The surface covered by this binder was a compact patch on the twin-arginine translocation pathway signal protein of Novosphingobium pentaromativorans. It comprised a short helical stretch, the loops on either side and a few residues from earlier in the chain, and it mixed nonpolar, polar and charged side chains.

Target sequence: MTLSRRHIIGGVLVGTAGLVAPRAFAAVRSTDAPDLLPQAKAALDAHASRIRHRDVVGLVDFSQPSRNPRFQIVDLSSGRILQTYFVAHGRGSDPGNSGFVERFSNRPGSNASCRGGFLTASTYYGKHGRSGRLVGLDPDNSNAASRAIVMHGADYVNPHMARISGRIGRSLGCFSVPVHDINEVLGHLGEGRLLFASK

The starting design, a helical minibinder of 82 residues: QRRETIFQRMDKILDAAIDQWQQQQRQRGLPADPDLFADSLSPSDRERIKKLYAKLLDVPEDDPEVADLLAQLKAAFQKALQ

Predicted structure:
């Protein structure tokens, strides 16, 4: 089986991200791209009338535990990872608090993460500070907007403590990132782009 | 006034521990990169801190045990830095 591909973790030292130990940077090609990129490209094509910008995508790899950076910003023209962030998942996806997403749910009140393609919409300031609205594009995440699932910063996503304790906090289904990272995330994933989340 | 969350209090405790550790590293002429802090902890100290953090991540904001758990976390970091 040729599916055992090399994983390029933290492949760019942009902004000296101190939360992921840099490894020797290797040339990243589309064949060595993140595991979710083919599905994200399919989602871009399937939702082409709604996604206005095809320069970058956000990829959330929920096959990884929350203690690993698993939210990647990928440049579509090169297939390169521009930046990787920590991101929480919903308590309803991980009721045993193992750090892994064990299930997805689209159900209101489940407090679970949902999977699929999300259209990034307007940013705003709310109770979590600067936040990015999301519209679910697929049946499995169609309730995202009505559930108020957004991108936002959260104190319970602390990268130093993730390294020490193997844990970060869980959300109620939102894509919560470290407080210090939210502005950069929303800068990459401005209105009209794709965020794609799966296992 | 805004009330500090459990997580903000945990982060203050962690930041103080990192600051103290960095002072120790600099006094000894050793690298003080905060990314090295986790590796400097003994396995037993790290395991204790890990368990305390896991509890604090799950308790309700108004849980009566919060203050005691935070005190234990602070003490665990102090012990780890000895």
């Amino acid at each position: 089986m040729t599916l055992s591909r090399r994983h390029i973790i933290g492949g760019v030292l942009v902004g000296t991200a101190g939360l992921v130990a840099p490894r020797a940077f290797a040339a990243v090609r589309s064949t060595d791209a993140p595991d979710l990129l083919p599905q994200a490209k399919a989602a871009l094509d399937a939702h082409a009338s709604r996604i206005r910008h095809r320069d970058v995508v956000g990829l959330v790899d929920f096959s990884q535990p929350s203690r690993n950076p698993r939210f990647q910003i990928v440049d579509l023209s090169s297939g390169r990872i521009l930046q990787t962030y920590f991101v929480a998942h919903g308590r309803g996806s991980d009721p045993g608090n193992s750090g892994f997403v064990e299930r997805f749910s689209n159900r209101p009140g489940s407090n679970a993460s949902c999977r699929g393609g999300f259209l990034t919409a307007s940013t705003y300031y709310g109770k979590h500070g600067r936040s990015g609205r999301l519209v679910g594009l697929d049946p499995d995440n169609s309730n995202a907007a009505s559930r108020a699932i957004v991108m936002h910063g959260a104190d319970y996503v602390n990268p130093h403590m993730a390294r020490i304790s193997g844990r970060i906090g869980r959300s109620l289904g939102c894509f919560s990132v470290p407080v210090h990272d939210i502005n950069e995330v929303l800068g990459h994933l401005g209105e009209g782009r794709l965020l794609f989340a799966s296992k | 006034q805004r009330r500090e969350t459990i997580f903000q209090r945990m982060d203050k405790i962690l930041d103080a521990a990192i600051d103290q550790w960095q002072q120790q590293q600099r006094q000894r002429g050793l690298p003080a990169d905060p990314d090295l802090f986790a590796d400097s902890l003994s396995p037993s100290d790290r395991e204790r801190i890990k368990k305390l953090y896991a509890k604090l991540l799950d308790v309700p904001e108004d849980d009566p045990e919060v203050a005691d758990l935070l005190a234990q976390l602070k003490a665990a970091f102090q012990k780890a830095l000895q």

Every structure and effect described here came from computed predictions of the interface, not from measurement. Each mutant was made from, and compared with, the template, meaning the best design up to that point. The first template was the starting design, which could not be placed reliably on the target. Residues belong to the binder unless marked as the target's.

Following Y53F, in helix 3, predicted binding to the target was essentially unaltered. The replacement removed a hydroxyl and kept the aromatic ring. Neither design had a dependable binding position, so there were no contacts to compare, and Y53 stayed.

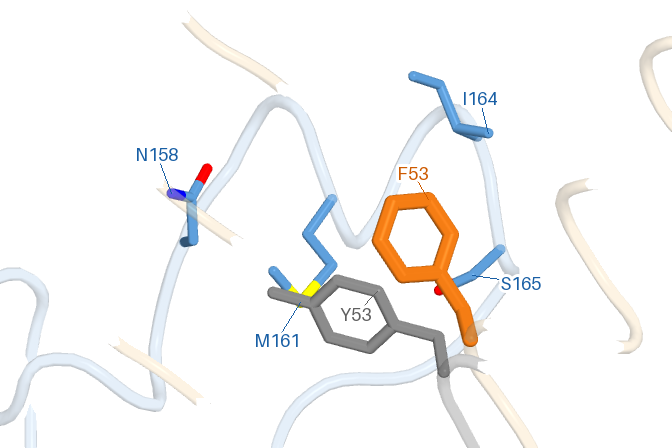
Y53F, with the old side chain in gray, the new one in orange and target N158, M161, I164 and S165 in blue. Each close-up shows one of several predicted models, with close polar atoms joined by dashes; some don't hold up in repeat predictions, and the text doesn't count them.

The predicted affinity conferred by D35S, in helix 2, trailed that of the template. A negative charge gave way to a small neutral side chain, but with both placements uncertain, contacts could not explain the decline. D35 was retained.

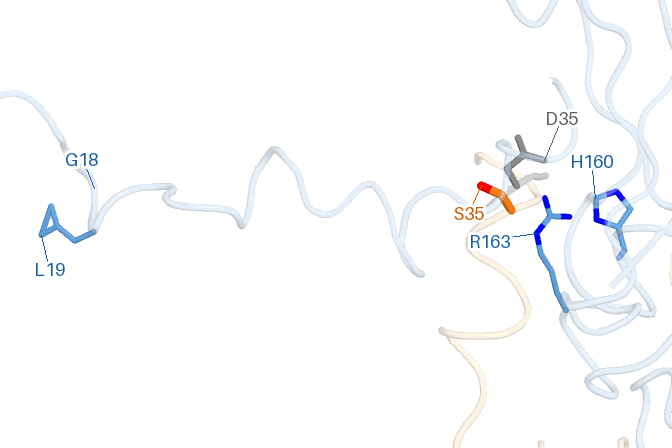
D35S, shown with target G18, L19, H160 and R163.

Once L73F was introduced into helix 4, the modelled interaction between binder and target strengthened greatly. The binder now took up a well-defined position, with F73 resting against target M161. Aromatic rings pair well with methionine, and the larger side chain probably filled space that leucine could not. This mutant became the template.

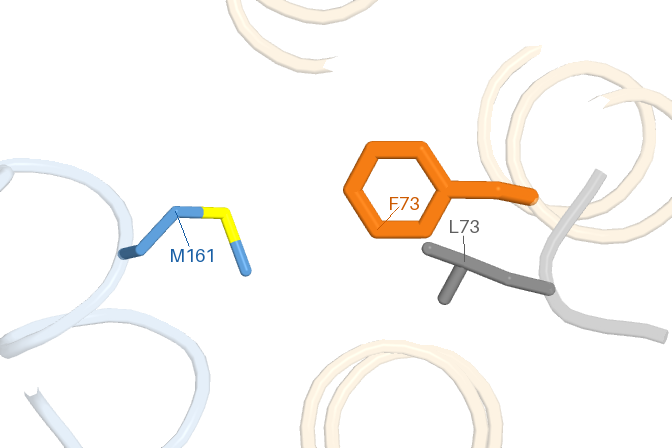
L73F beside target M161.

Together, I18V in helix 1 and K50R in helix 3 were predicted to strongly disfavor complex formation. In the template, I18 lay against target H160 and K50 against target S165, whereas the mutant had no reliable placement. Valine may have been too short or arginine too bulky, but the two effects could not be separated. Neither replacement was kept.

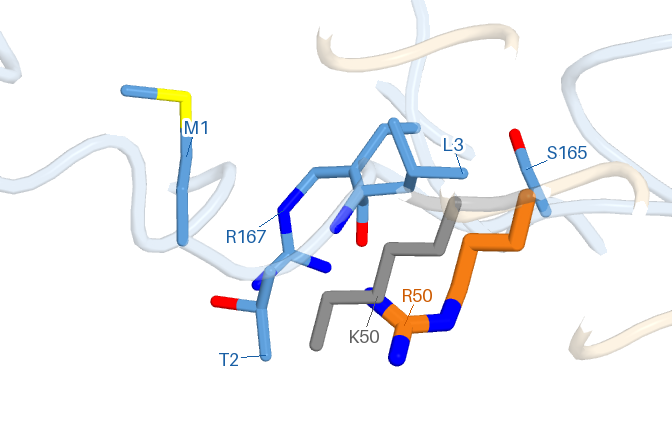
K50R, with target residues including S165 and R167.

Following I18F, computed binding to the target was sharply reduced. Isoleucine had met target H160, and with phenylalanine there the arrangement of the whole complex became uncertain. The site may have lacked room for a rigid ring, and the template kept I18.

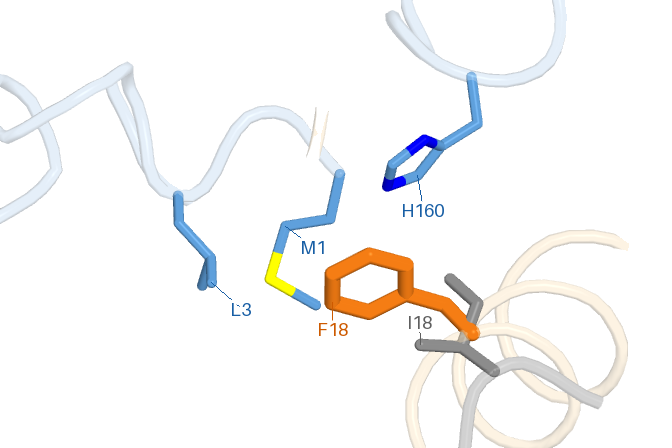
I18F, shown with target M1, L3 and H160.

The affinity expected from F7W, in helix 1, fell below that of the template. Tryptophan lay against target D155 and Y156 just as phenylalanine had, and binder Y53 gained a contact with target S165. The contacts thus offered no clear reason for the loss, although the larger ring may have fitted less comfortably. The mutant was set aside.

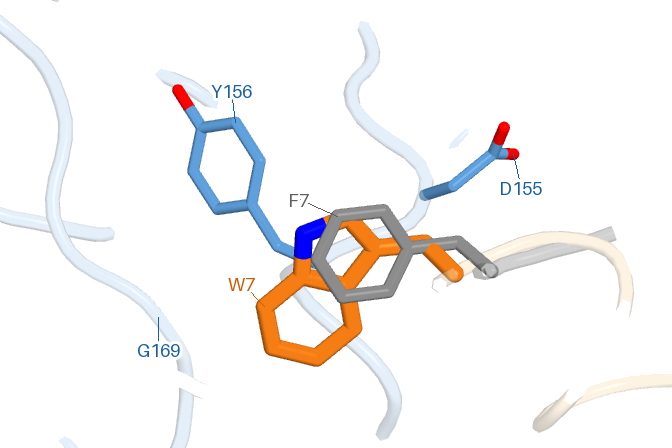
F7W, with target D155, Y156 and G169.

Once A38Y was introduced into helix 2, the predicted interaction weakened severely. Alanine had nestled against target R163 and I164, and the mutant could no longer be positioned with confidence. A helix approaching closely enough for a methyl group to touch probably left no space for tyrosine, and A38 remained.

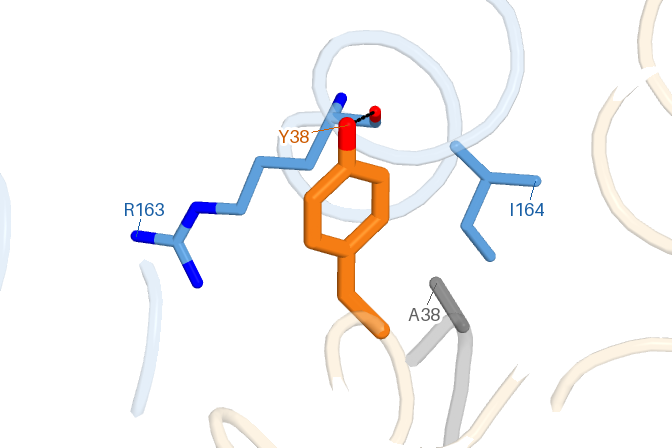
A38Y, with target R163 and I164.

R46L, in helix 3, likely disfavored complex formation, by a wide margin in the prediction. Arginine had only grazed target I164, yet the leucine mutant had no settled position on the target. So marginal a contact did not account for so large an effect. The template was unchanged.

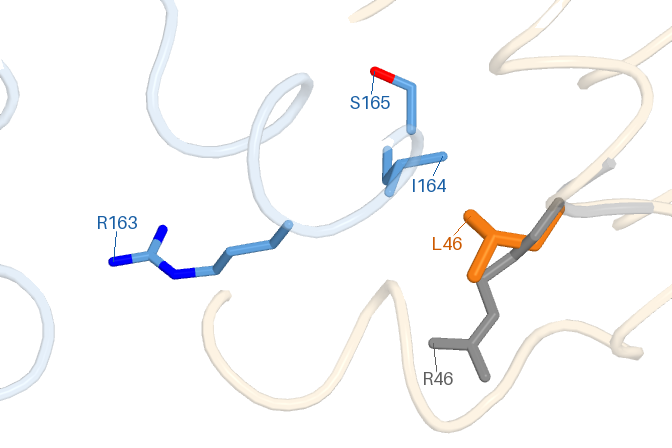
R46L, with the mutant laid onto the earlier design's pose beside target R163, I164 and S165.

Following F7P, predicted binding to the target was greatly enhanced. Proline kept the contacts with target D155 and Y156, and the neighboring binder residue Q8 now also lay against target D155. Taken with the tryptophan result, this suggested that a compact side chain let helix 1 sit closer to the target loop. Proline usually disrupts helices but is better tolerated toward their beginning. This mutant, carrying L73F and F7P, became the template.

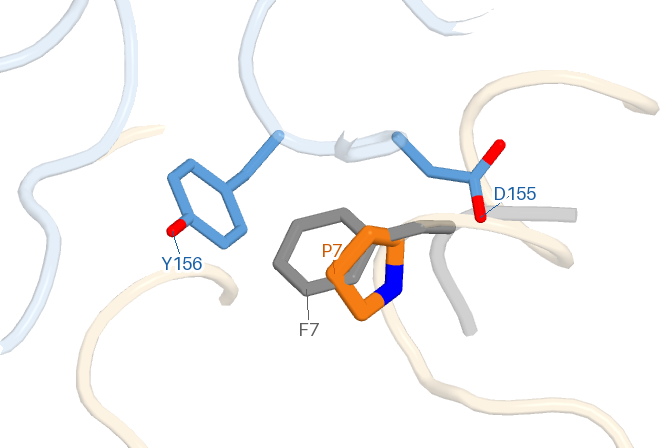
F7P beside target D155 and Y156.

The computed affinity conferred by P7R lagged far behind that of the template. Proline's fit against target D155 and Y156 gave way to an uncertain complex. Arginine could in principle have paired with the aspartate, but compactness seemed to matter more here than complementary charge. P7 was kept.

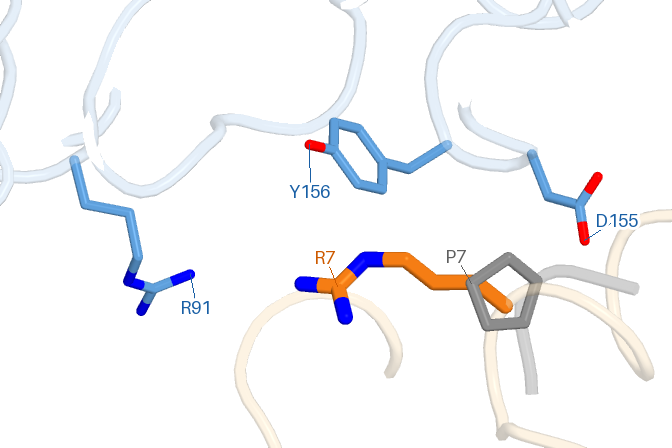
P7R, shown with target R91, D155 and Y156.

Once D11F in helix 1 and L57K in helix 3 were introduced, the modelled interaction weakened drastically, and the binder lost its defined position. D11 had hydrogen-bonded to target N158 while sitting near the like charge of target D155. L57 had made a backbone hydrogen bond to target R91 and rested on target Y156 and G169. Losing the polar group at 11 or bringing a positive charge near the target arginine could each have hurt. Both replacements were dropped.

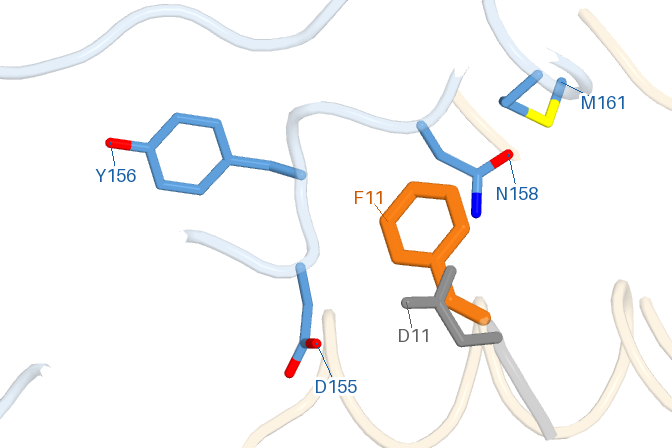
D11F, with target D155, Y156, N158 and M161.

P60D, in the loop after helix 3, was predicted to disfavor complex formation. Neither residue touched the target consistently, so direct contacts did not explain the result. Proline may have helped hold the loop in shape, and it stayed in the template.

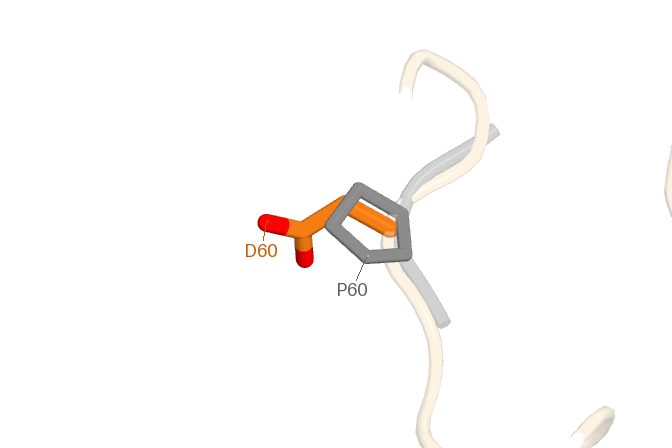
P60D, with no target residue near enough to be drawn.

Following D11N and D19E, both in helix 1, computed binding to the target was enhanced. Asparagine preserved the hydrogen bond to target N158, removed the negative charge beside target D155 and formed a hydrogen bond to that residue's backbone. Position 19 had no lasting contact before or after. The chemistry pointed to D11N, though no mutant tested it alone, and both replacements entered the template.

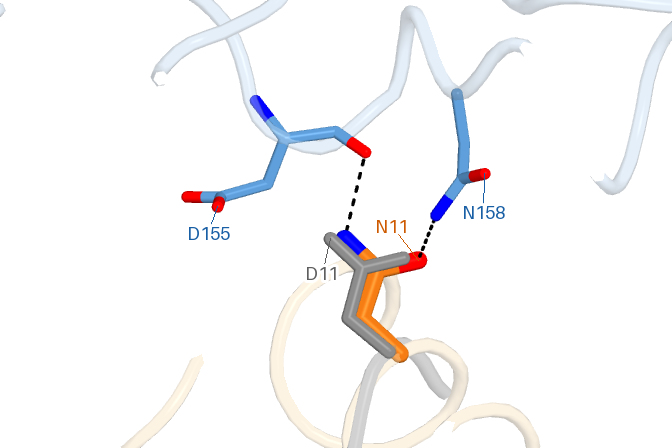
D11N beside target D155 and N158.

The predicted affinity conferred by R46I roughly equaled that of the template. Arginine had brushed target R163 and I164, while isoleucine brushed only the latter, and binder I49 lost its contact with target I164. The contacts did not reveal why isoleucine was tolerated when leucine, in an earlier template, had been so costly. R46 stayed.

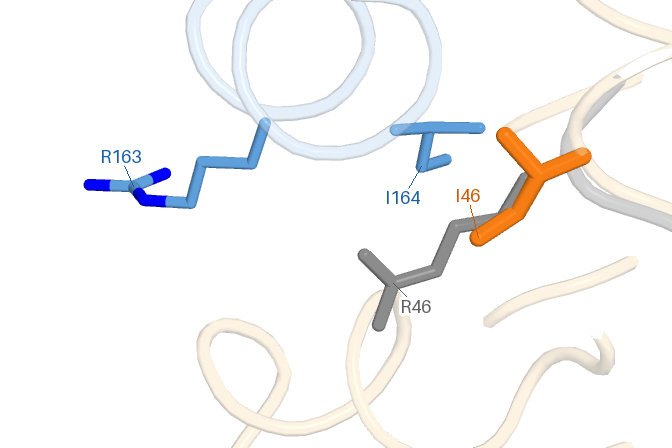
R46I, with target R163 and I164.

Once F37I was introduced into helix 2, the modelled interaction persisted much as before. Either side chain lay against target I164, suggesting that a nonpolar group sufficed without a ring. Binder P34 gained a contact with target H160, while L57 lost its contact with target G169. The replacement was not carried forward.

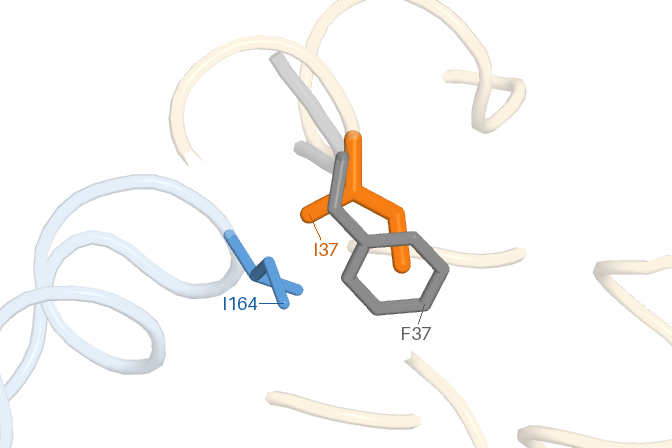
F37I beside target I164.

L14T in helix 1, combined with D58W in helix 3, was expected to disfavor complex formation heavily. Threonine still touched target M161, as leucine had, though it offered less nonpolar surface. D58 had formed salt bridges with target R91 and R170, whereas tryptophan merely leaned on the former, and binder L57 lost touch with target G169. The missing charge pairs were a plausible cause, but L14T may have contributed. The pair was discarded.

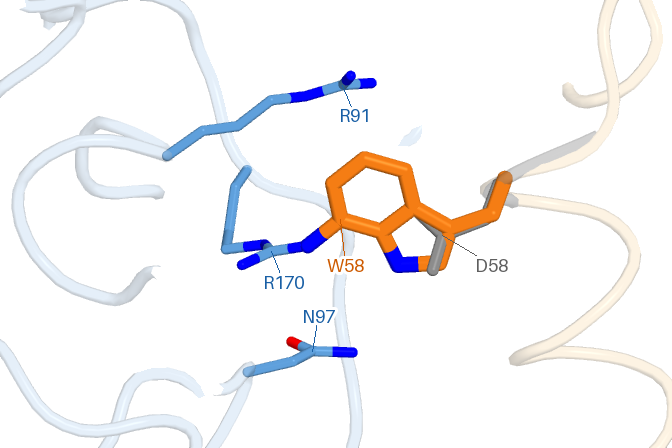
D58W, with the old binder laid onto the new pose beside target R91, N97 and R170.

Following D33I, in the loop before helix 2, and K50N, predicted binding to the target was about the same. Position 33 made no stable contact in either form. N50 stayed against target S165 and added a hydrogen bond to target R167, which binder A54 and L57 now touched as well. The added contacts brought no clear gain, perhaps because an exposed hydrogen bond competes with water, and the template stood.

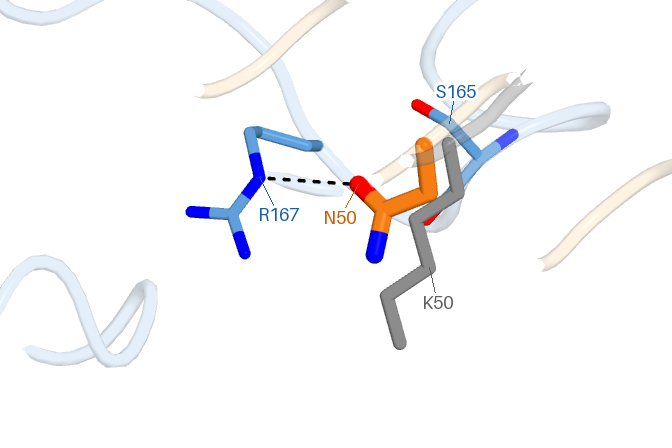
K50N, with target S165 and R167.

The computed affinity conferred by L14Q with F37I trailed that of the template. Q14 kept the contact with target M161 and added a hydrogen bond to target N158, while I37 remained against target I164. Binder P34, L57 and F77 gained contacts with target H160, Y156 and M161, respectively. Since F37I alone had made little difference, L14Q was the likelier cause, perhaps because a polar amide suited the methionine less well than leucine did. Neither was adopted.

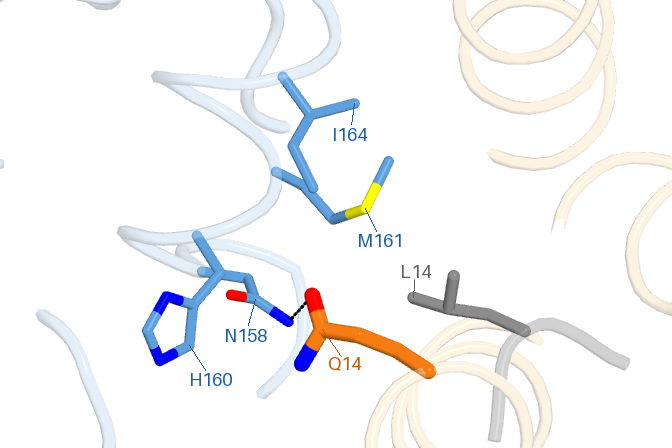
L14Q, with target N158, H160, M161 and I164.

The best design overall carried F7P, D11N, D19E and L73F. It had a confidently modelled interface and was predicted to bind far better than the starting design.

Final sequence: QRRETIPQRMNKILDAAIEQWQQQQRQRGLPADPDLFADSLSPSDRERIKKLYAKLLDVPEDDPEVADLLAQFKAAFQKALQ

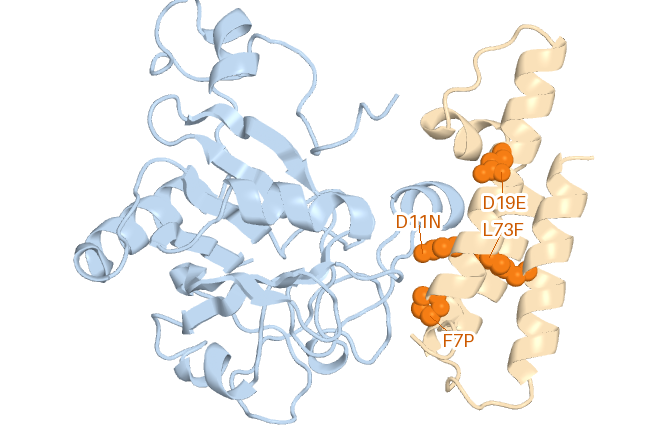
The whole final complex, with the target in pale blue, the binder in pale orange and the side chains that differ from the start as orange spheres.

The predictions favored a binder that surrounded target M161 and I164 with nonpolar and aromatic side chains. Binder L14, Y53 and F73 covered the methionine, with the ring at 73 bringing a large gain, while F37, A38, L41, I49 and F77 gathered around the isoleucine. Position 37 accepted an aliphatic side chain too, but alanine at 38 and isoleucine at 18, facing target H160, were much preferred to the aromatic rings tried there.

Around this center, the predictions favored a compact proline at 7, against target D155 and Y156, and probably a neutral amide at 11 to bond with target D155 and N158. Acidic residues met the target's arginines, D35 pairing with target R163 and D58 with target R91 and R170. The predictions argued against large side chains at 7, serine at 35, leucine at 46 and aspartate at 60. Less certainly, since those replacements came in pairs, they also argued against a polar residue at 14 and against giving up the charge at 58.